A phenylalanine on a strand of the target, set among lysines and glutamates, is the most distinctive residue of this binding site. The target is a translation elongation factor-like protein, or possibly one domain of it, from Candidatus Heimdallarchaeota archaeon, and the binder is an antibody Fv.

Target sequence: MLAEEKVGEVFKFFAEPSVAAINVSDEIKIGDEIQFLGATTCFKMKVKSMEIEGESVEKVTAGQKVGIKVPERVRPNDEVYRVTE

Starting design: VH: DVQLQESGPSLVKPSQTLSLTCSVTGDSIEDGSWSWIRKFPGNRLEYMGFVDYEGFALYNPSLKSRISITRDTSKNQYYLDLNSVTTEDTATYYCANYPLEYWGQGTLVTVSA VL: DIVLTQSPATLSVTPGNSVSLSCRASQSVYEYLHWYQQKSHESPRLLIKYATQLLSGIPSRFSGSGSGTDFTLSINSVETEDFGMYFCQQSLGLIPTFGGGTKLEIK

The two are predicted to dock like this:
């Protein structure tokens, strides 16, 4: 049974770099599978890189703001979920 | 055909602010992201930062306290301000789009007393 | 913070011979690695994007290979117009970084 936990919410998209800026509400780590969900957004991805203020990080926790490179456009208020098996 | 052209002083004194303008023709800057890069003597390139389609700027952490990148969509220009320069800021300054496909010709700025 | 290390720093070659230029990343950048040429008094010119994709108008003697941390730019049968500086650049992060460059010069 899969359990999905909300881990954040998008507040900005950097279109040219293709990076989602996310307000983190629960832990995200390199290697996690996450899903972006919104009115026009539905895709899954594996977290390959994360940045806080331009610096690479391996994990983030609630209250932090993180940039994650994404394969598709996202929009402000899109929700981010951790996908578990 | 997007073209970029840097303009500004070629000589700046230590402790002053270096101010450059990039004029863009052939497309509007409104929907893009626009970069400043510099090349030091000895051929080292440093990405300085960009301003995006919403006017939000991000900077190389090494320059964070000294740099400002802004834009004026009505003039189709964007700008670099680098505060408190030293001789180590002597470089050729380039404007370019993000993702660094179209570059200006570059302008040499010398910081010297 | 992603460091790109290019080697060698200078490469002397007789026109007609082939060369390979190395770029190594301090962490995986996957395929987000690009190659530029810069000749004297010119702006950088993008040659290859995403490690292997040759831009339109770039001679087919240029090619790129690699992924992750180890990348190579190859020039088959170097021509006199190929002399100059070569830089790699990563685009995995929001703030790109460049390698230190390889100078390709006539032997």

Every structure and every change in binding described here is a prediction, not a measurement. Binder residues carry H: for the heavy chain or L: for the light, target residues have no prefix, and numbering is sequential along each chain.

At the start, that phenylalanine, F14, is surrounded by H:F50, H:F56, H:L58 and L:L94. Nearby, K12 forms salt bridges with H:D52 and H:E54, and the target loop of A15, E16 and P17 rests mostly against the heavy chain. The light chain covers K48, S49, E51 and K69. Each candidate is made from the working design, the best so far, and compared with it.

Q: What does H:G32→H, in CDR-H1, do?

A: It scores about level with the starting design and is not kept. The glycine only grazes E16, whereas histidine hydrogen-bonds to it, and the backbone of neighboring H:S33 gains a bond to E16 too. These bonds may do little more than replace those the glutamate makes with water.

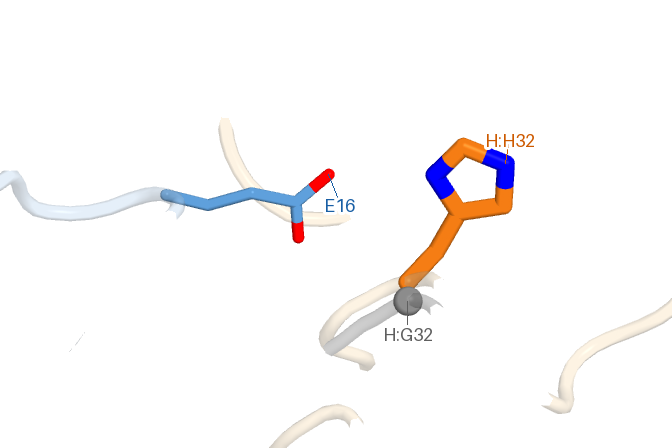
H:G32→H beside E16, with the old side chain in gray, the new one in orange and target residues in blue. These views use one predicted model apiece and draw its polar contacts as dashes; the description keeps to bonds found in a majority of the models.

Q: How does H:Y98→E, in CDR-H3, fare?

A: It is strongly disfavored by the calculation. The tyrosine lies against E16 and P17, and with glutamate there the complex can no longer be modelled reliably. Losing a broad ring against the proline and bringing a negative charge close to E16 are both plausible causes.

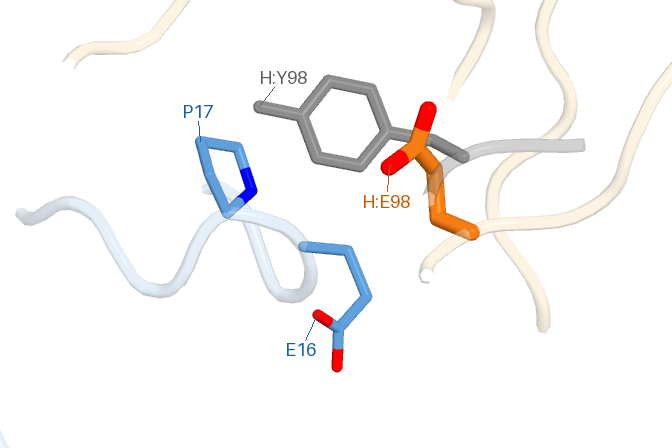
H:Y98→E with target residues E16 and P17.

Q: What follows from L:G93→D, in CDR-L3?

A: This candidate comes out far behind in the prediction. The glycine makes only marginal contact with E51, and the aspartate version has no dependable placement on the target. The new acid may repel E51, or the loop may need the small size and backbone freedom of glycine.

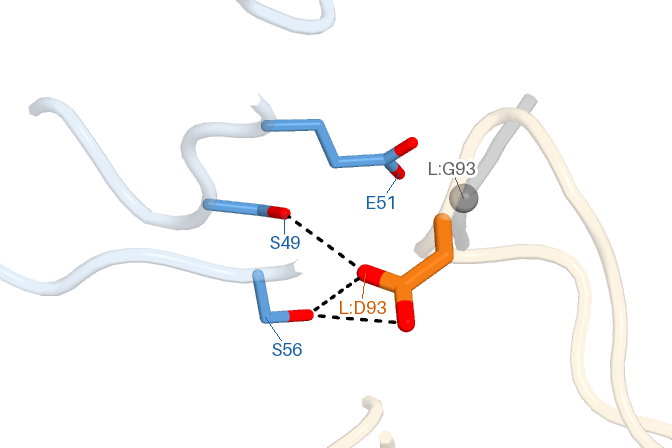
L:G93→D with target residues S49, E51 and S56.

Q: What is the effect of H:P99→R, in CDR-H3?

A: It scores above the starting design and becomes the working design. Proline scarcely reaches E16, but the long, positively charged arginine forms a salt bridge with it, which probably accounts for the gain. Elsewhere, hydrogen bonds appear from the H:S33 backbone to E16, from L:Q27 to S56 and from the L:L92 backbone to K69, while framework residue H:P61 loses contact with E55.

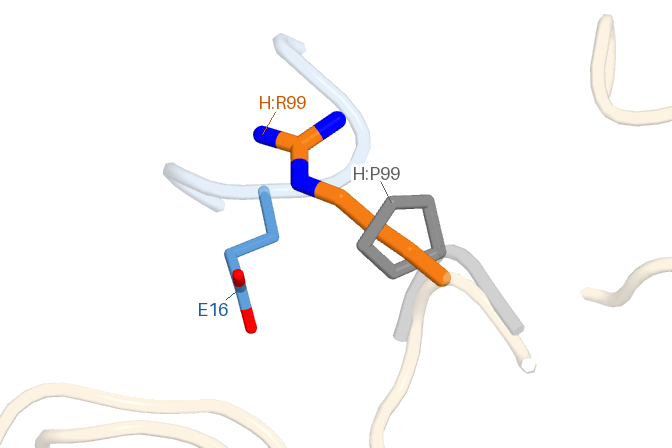
H:P99→R with target residue E16.

Q: With H:R99 in place, what does H:G32→H do?

A: The calculation again shows no real preference, so glycine stays. This time histidine, like the glycine it replaces, only brushes E16, and H:S33 trades its packing against that residue for a hydrogen bond. In neither background does the larger side chain offer a predicted advantage.

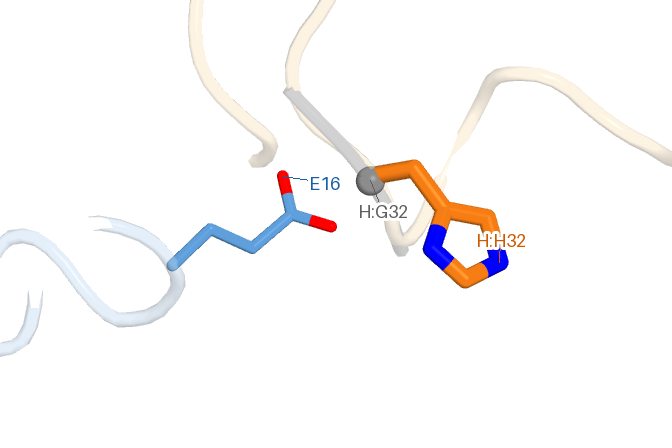
H:G32→H with target residue E16.

Q: How does H:Y53→W / H:R99→K / L:L94→H, spanning CDR-H2, CDR-H3 and CDR-L3, compare?

A: It scores far below the working design. Beforehand, H:Y53 bonds to the F13 backbone and leans on A15, H:R99 pairs with E16, and L:L94 nestles against F14, P17, V19 and E51. No trustworthy complex emerges afterward. Lysine keeps the positive charge, but tryptophan adds bulk and histidine brings polarity to a largely hydrophobic patch; their effects cannot be separated.

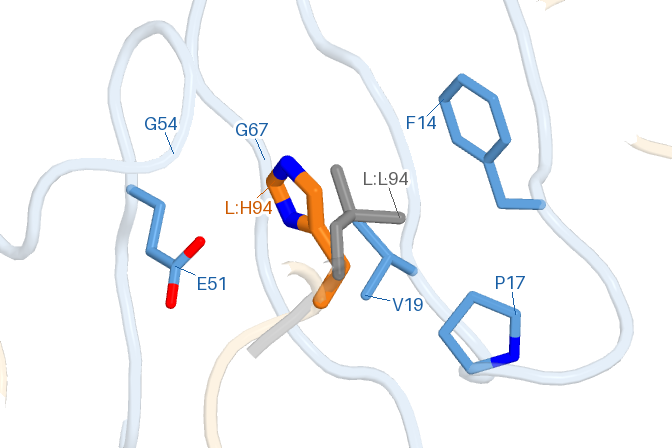
L:L94→H with target residues including F14, P17, V19 and E51.

Q: What happens with H:G32→D / L:Y30→F / L:L94→R, in CDR-H1, CDR-L1 and CDR-L3?

A: The calculation disfavors it heavily and leaves its binding geometry uncertain. Aspartate puts an acid near E16. L:Y30 rests on K48 and hydrogen-bonds to its backbone, and phenylalanine lacks the hydroxyl for such a bond. Arginine brings a charge to the nonpolar surface that L:L94 covers. Any of these could contribute.

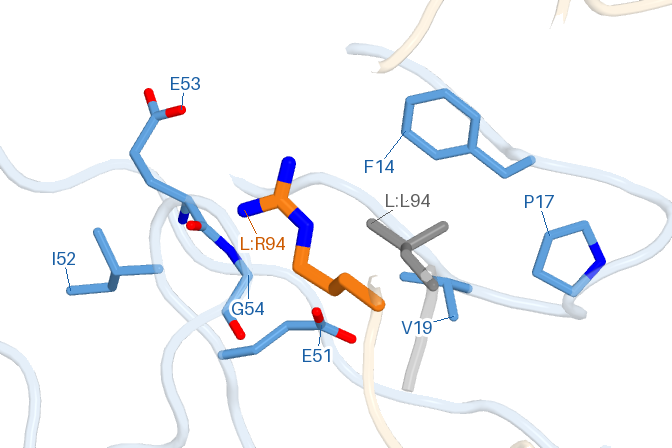
L:L94→R, laid onto the earlier design's pose, with target residues including F14, P17, V19 and E51.

Q: Where does H:F50→L / H:F56→W / H:Y98→S, in CDR-H2 and CDR-H3, land?

A: It comes out far behind the working design. The original rings meet F14 (H:F50), K12 and F14 (H:F56), and E16 and P17 (H:Y98); their replacements cannot be positioned with confidence. Leucine and serine may leave gaps while tryptophan crowds its neighbors, though no single mutation can be blamed.

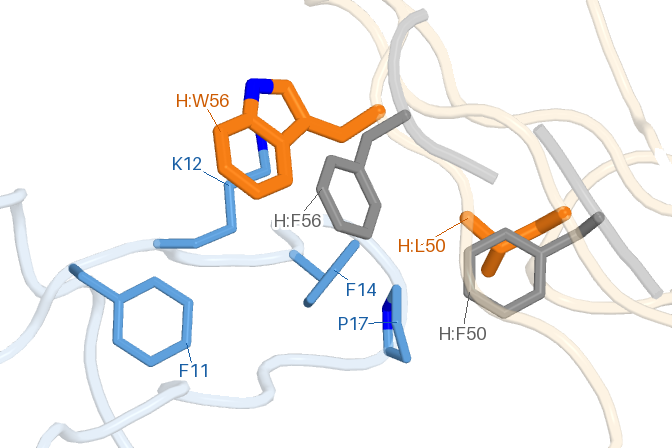
H:F56→W and H:F50→L with target residues F11, K12, F14 and P17.

Q: What does H:Y53→F, in CDR-H2, do?

A: It scores far below the working design. The ring still touches A15, but removing the hydroxyl removes the hydrogen bond to the F13 backbone. Changes also spread: H:F56 leaves F14, and the bonds from L:Q27 to S56 and from L:L92 to K69 disappear, while H:F50 meets P17 and H:P61 meets G54 and E55. The penalty may reflect this wider shift rather than the missing F13 bond itself.

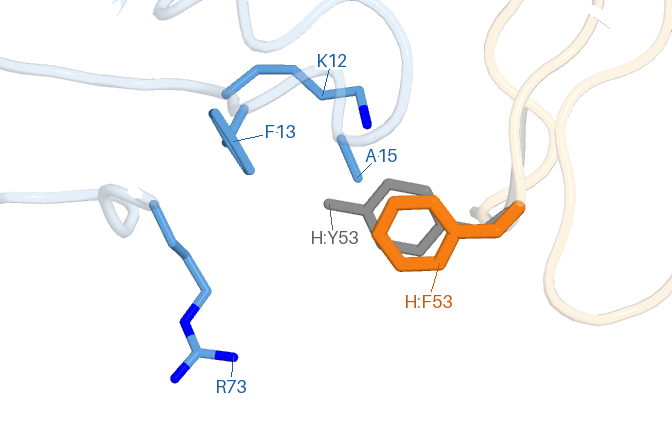
H:Y53→F with target residues K12, F13, A15 and R73.

Q: How does H:D31→R, in CDR-H1, turn out?

A: This charge reversal is disfavored by the calculation. Neither side chain makes lasting contact with the target. Elsewhere, L:Q27 loses its bond to S56, while H:P61 gains packing against E55 and H:R99 against E16. The contacts do not clearly explain the result.

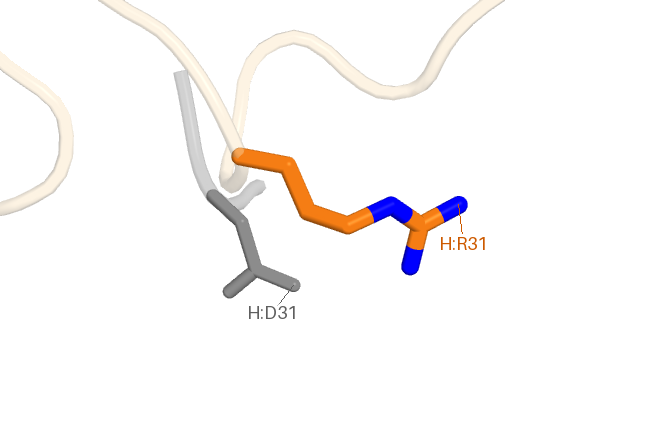
H:D31→R, with no target residue close enough to be drawn.

Q: What comes of H:F50→V / H:D52→W / H:L58→M, all in CDR-H2?

A: In the prediction it falls far behind, with no reliable bound arrangement. H:F50 and H:L58 originally flank F14, and H:D52 pairs with K12. Tryptophan cannot make that salt bridge, and valine offers much less surface than phenylalanine, so charge pairing and hydrophobic fit may suffer together.

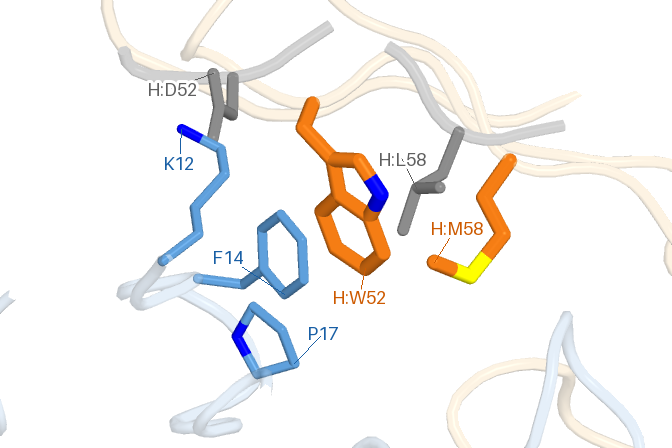
H:D52→W and H:L58→M with target residues K12, F14 and P17.

Q: What about H:L58→I / L:Y32→I / L:L92→F, in CDR-H2, CDR-L1 and CDR-L3?

A: The combination is strongly disfavored. In the working design, H:L58 touches F14, L:Y32 lies along K69, and L:L92 meets S49 while its backbone bonds to K69. The new contacts are too uncertain to describe. All the replacements are hydrophobic, so a mismatch of shape is plausible, as is a cost for removing an aromatic ring from beside the lysine.

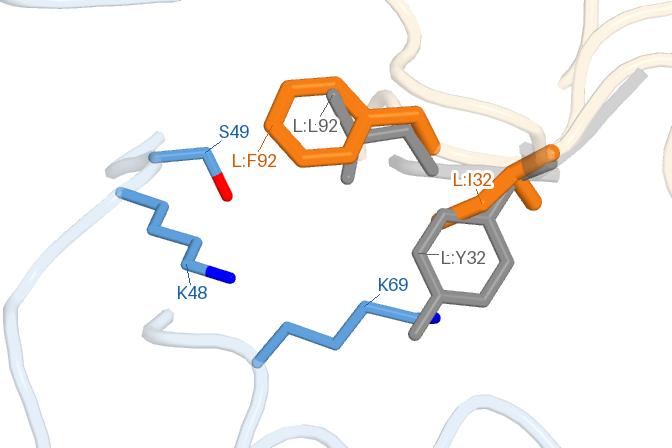
L:L92→F and L:Y32→I, laid onto the earlier design's pose, with target residues K48, S49 and K69.

Q: How does H:L58→F / H:Y98→R / H:R99→N, in CDR-H2 and CDR-H3, fare?

A: It scores far below the working design and yields no convincing complex. It enlarges a side chain next to F14, removes the ring lying on E16 and P17, and replaces the salt-bridge partner of E16 with a neutral amide. An arginine one position earlier apparently cannot compensate in this combination.

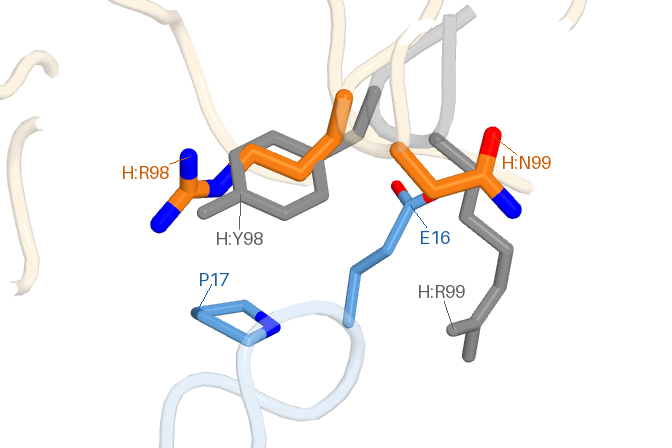
H:Y98→R and H:R99→N with target residues E16 and P17.

Q: What is the effect of H:Y53→E, in CDR-H2?

A: It comes out about even in the prediction and is not adopted. Glutamate gives up the tyrosine's bond to F13 and its packing against A15, only skimming both, and L:L92 loses its backbone bond to K69. The F13 bond therefore seems dispensable, and its loss alone cannot explain the phenylalanine result. This position may simply prefer a side chain with a polar end.

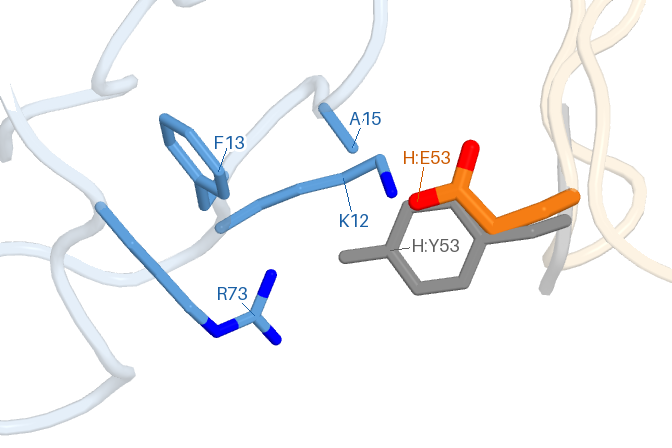
H:Y53→E with target residues K12, F13, A15 and R73.

Q: What happens with H:E30→S / H:Y53→E / H:L58→V, in CDR-H1 and CDR-H2?

A: It is favored by the calculation and becomes the working design. Neither H:E30 nor its serine replacement has a persistent target contact, and H:E53 only brushes A15, without the tyrosine's bond to F13. The smaller H:V58 keeps the contact with F14, while H:F50 now also reaches P17. Since H:Y53→E alone makes little difference, the gain presumably involves one or both of the other mutations, perhaps through a better fit around F14.

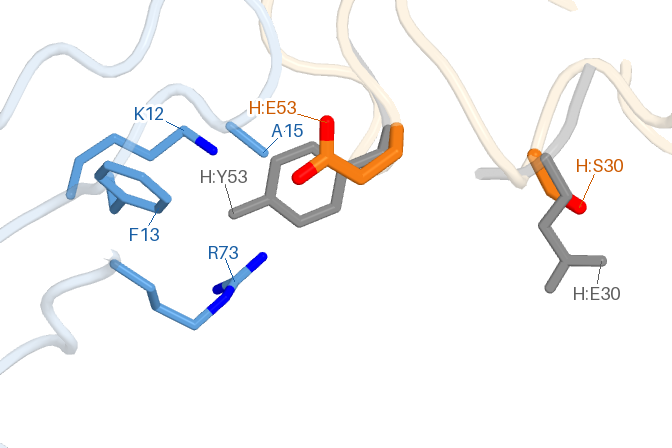
H:Y53→E and H:E30→S with target residues K12, F13, A15 and R73.

The best design overall carries H:E30→S / H:Y53→E / H:L58→V / H:P99→R. It comes out far ahead of the start in the prediction, and its interface is modelled with confidence.

Final design: VH: DVQLQESGPSLVKPSQTLSLTCSVTGDSISDGSWSWIRKFPGNRLEYMGFVDEEGFAVYNPSLKSRISITRDTSKNQYYLDLNSVTTEDTATYYCANYRLEYWGQGTLVTVSA VL: DIVLTQSPATLSVTPGNSVSLSCRASQSVYEYLHWYQQKSHESPRLLIKYATQLLSGIPSRFSGSGSGTDFTLSINSVETEDFGMYFCQQSLGLIPTFGGGTKLEIK

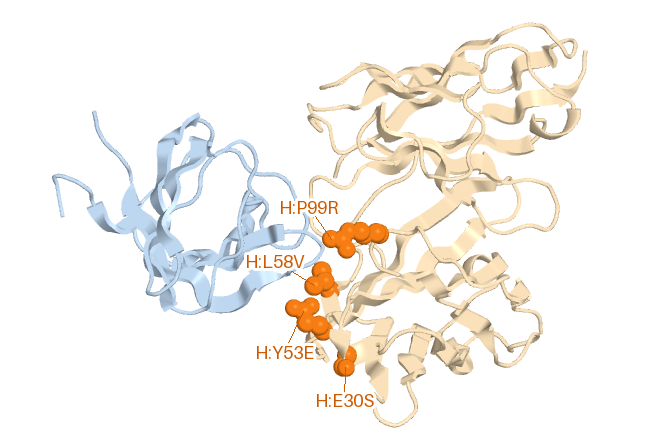
The whole final complex, with the target in pale blue, the binder in pale orange and side chains that differ from the start as orange spheres.

Against this target, the predictions favor a hydrophobic center bordered by complementary charges. F14 is enclosed by aromatic H:F50 and H:F56 and aliphatic H:V58 and L:L94, with the leucine extending over P17 and V19. Acids at H:D52 and H:E54 meet K12. E16 is best served by the ring of H:Y98 together with the positive charge of H:R99, the only mutation favored on its own. On the light chain, L:Y30 and L:Y32 lay their rings along K48 and K69, and the backbones of L:S91, L:L92 and L:L94 supply hydrogen bonds to K69 or E51.

The predictions argue against acids in place of H:Y98 or L:G93, both near target glutamates, and against arginine in place of H:D31. H:Y53 can give way to glutamate but not to phenylalanine. Polar or charged replacements for L:L94, smaller ones for H:F50 and a bulky one for H:D52 also look best avoided, although that evidence comes only from combined mutations.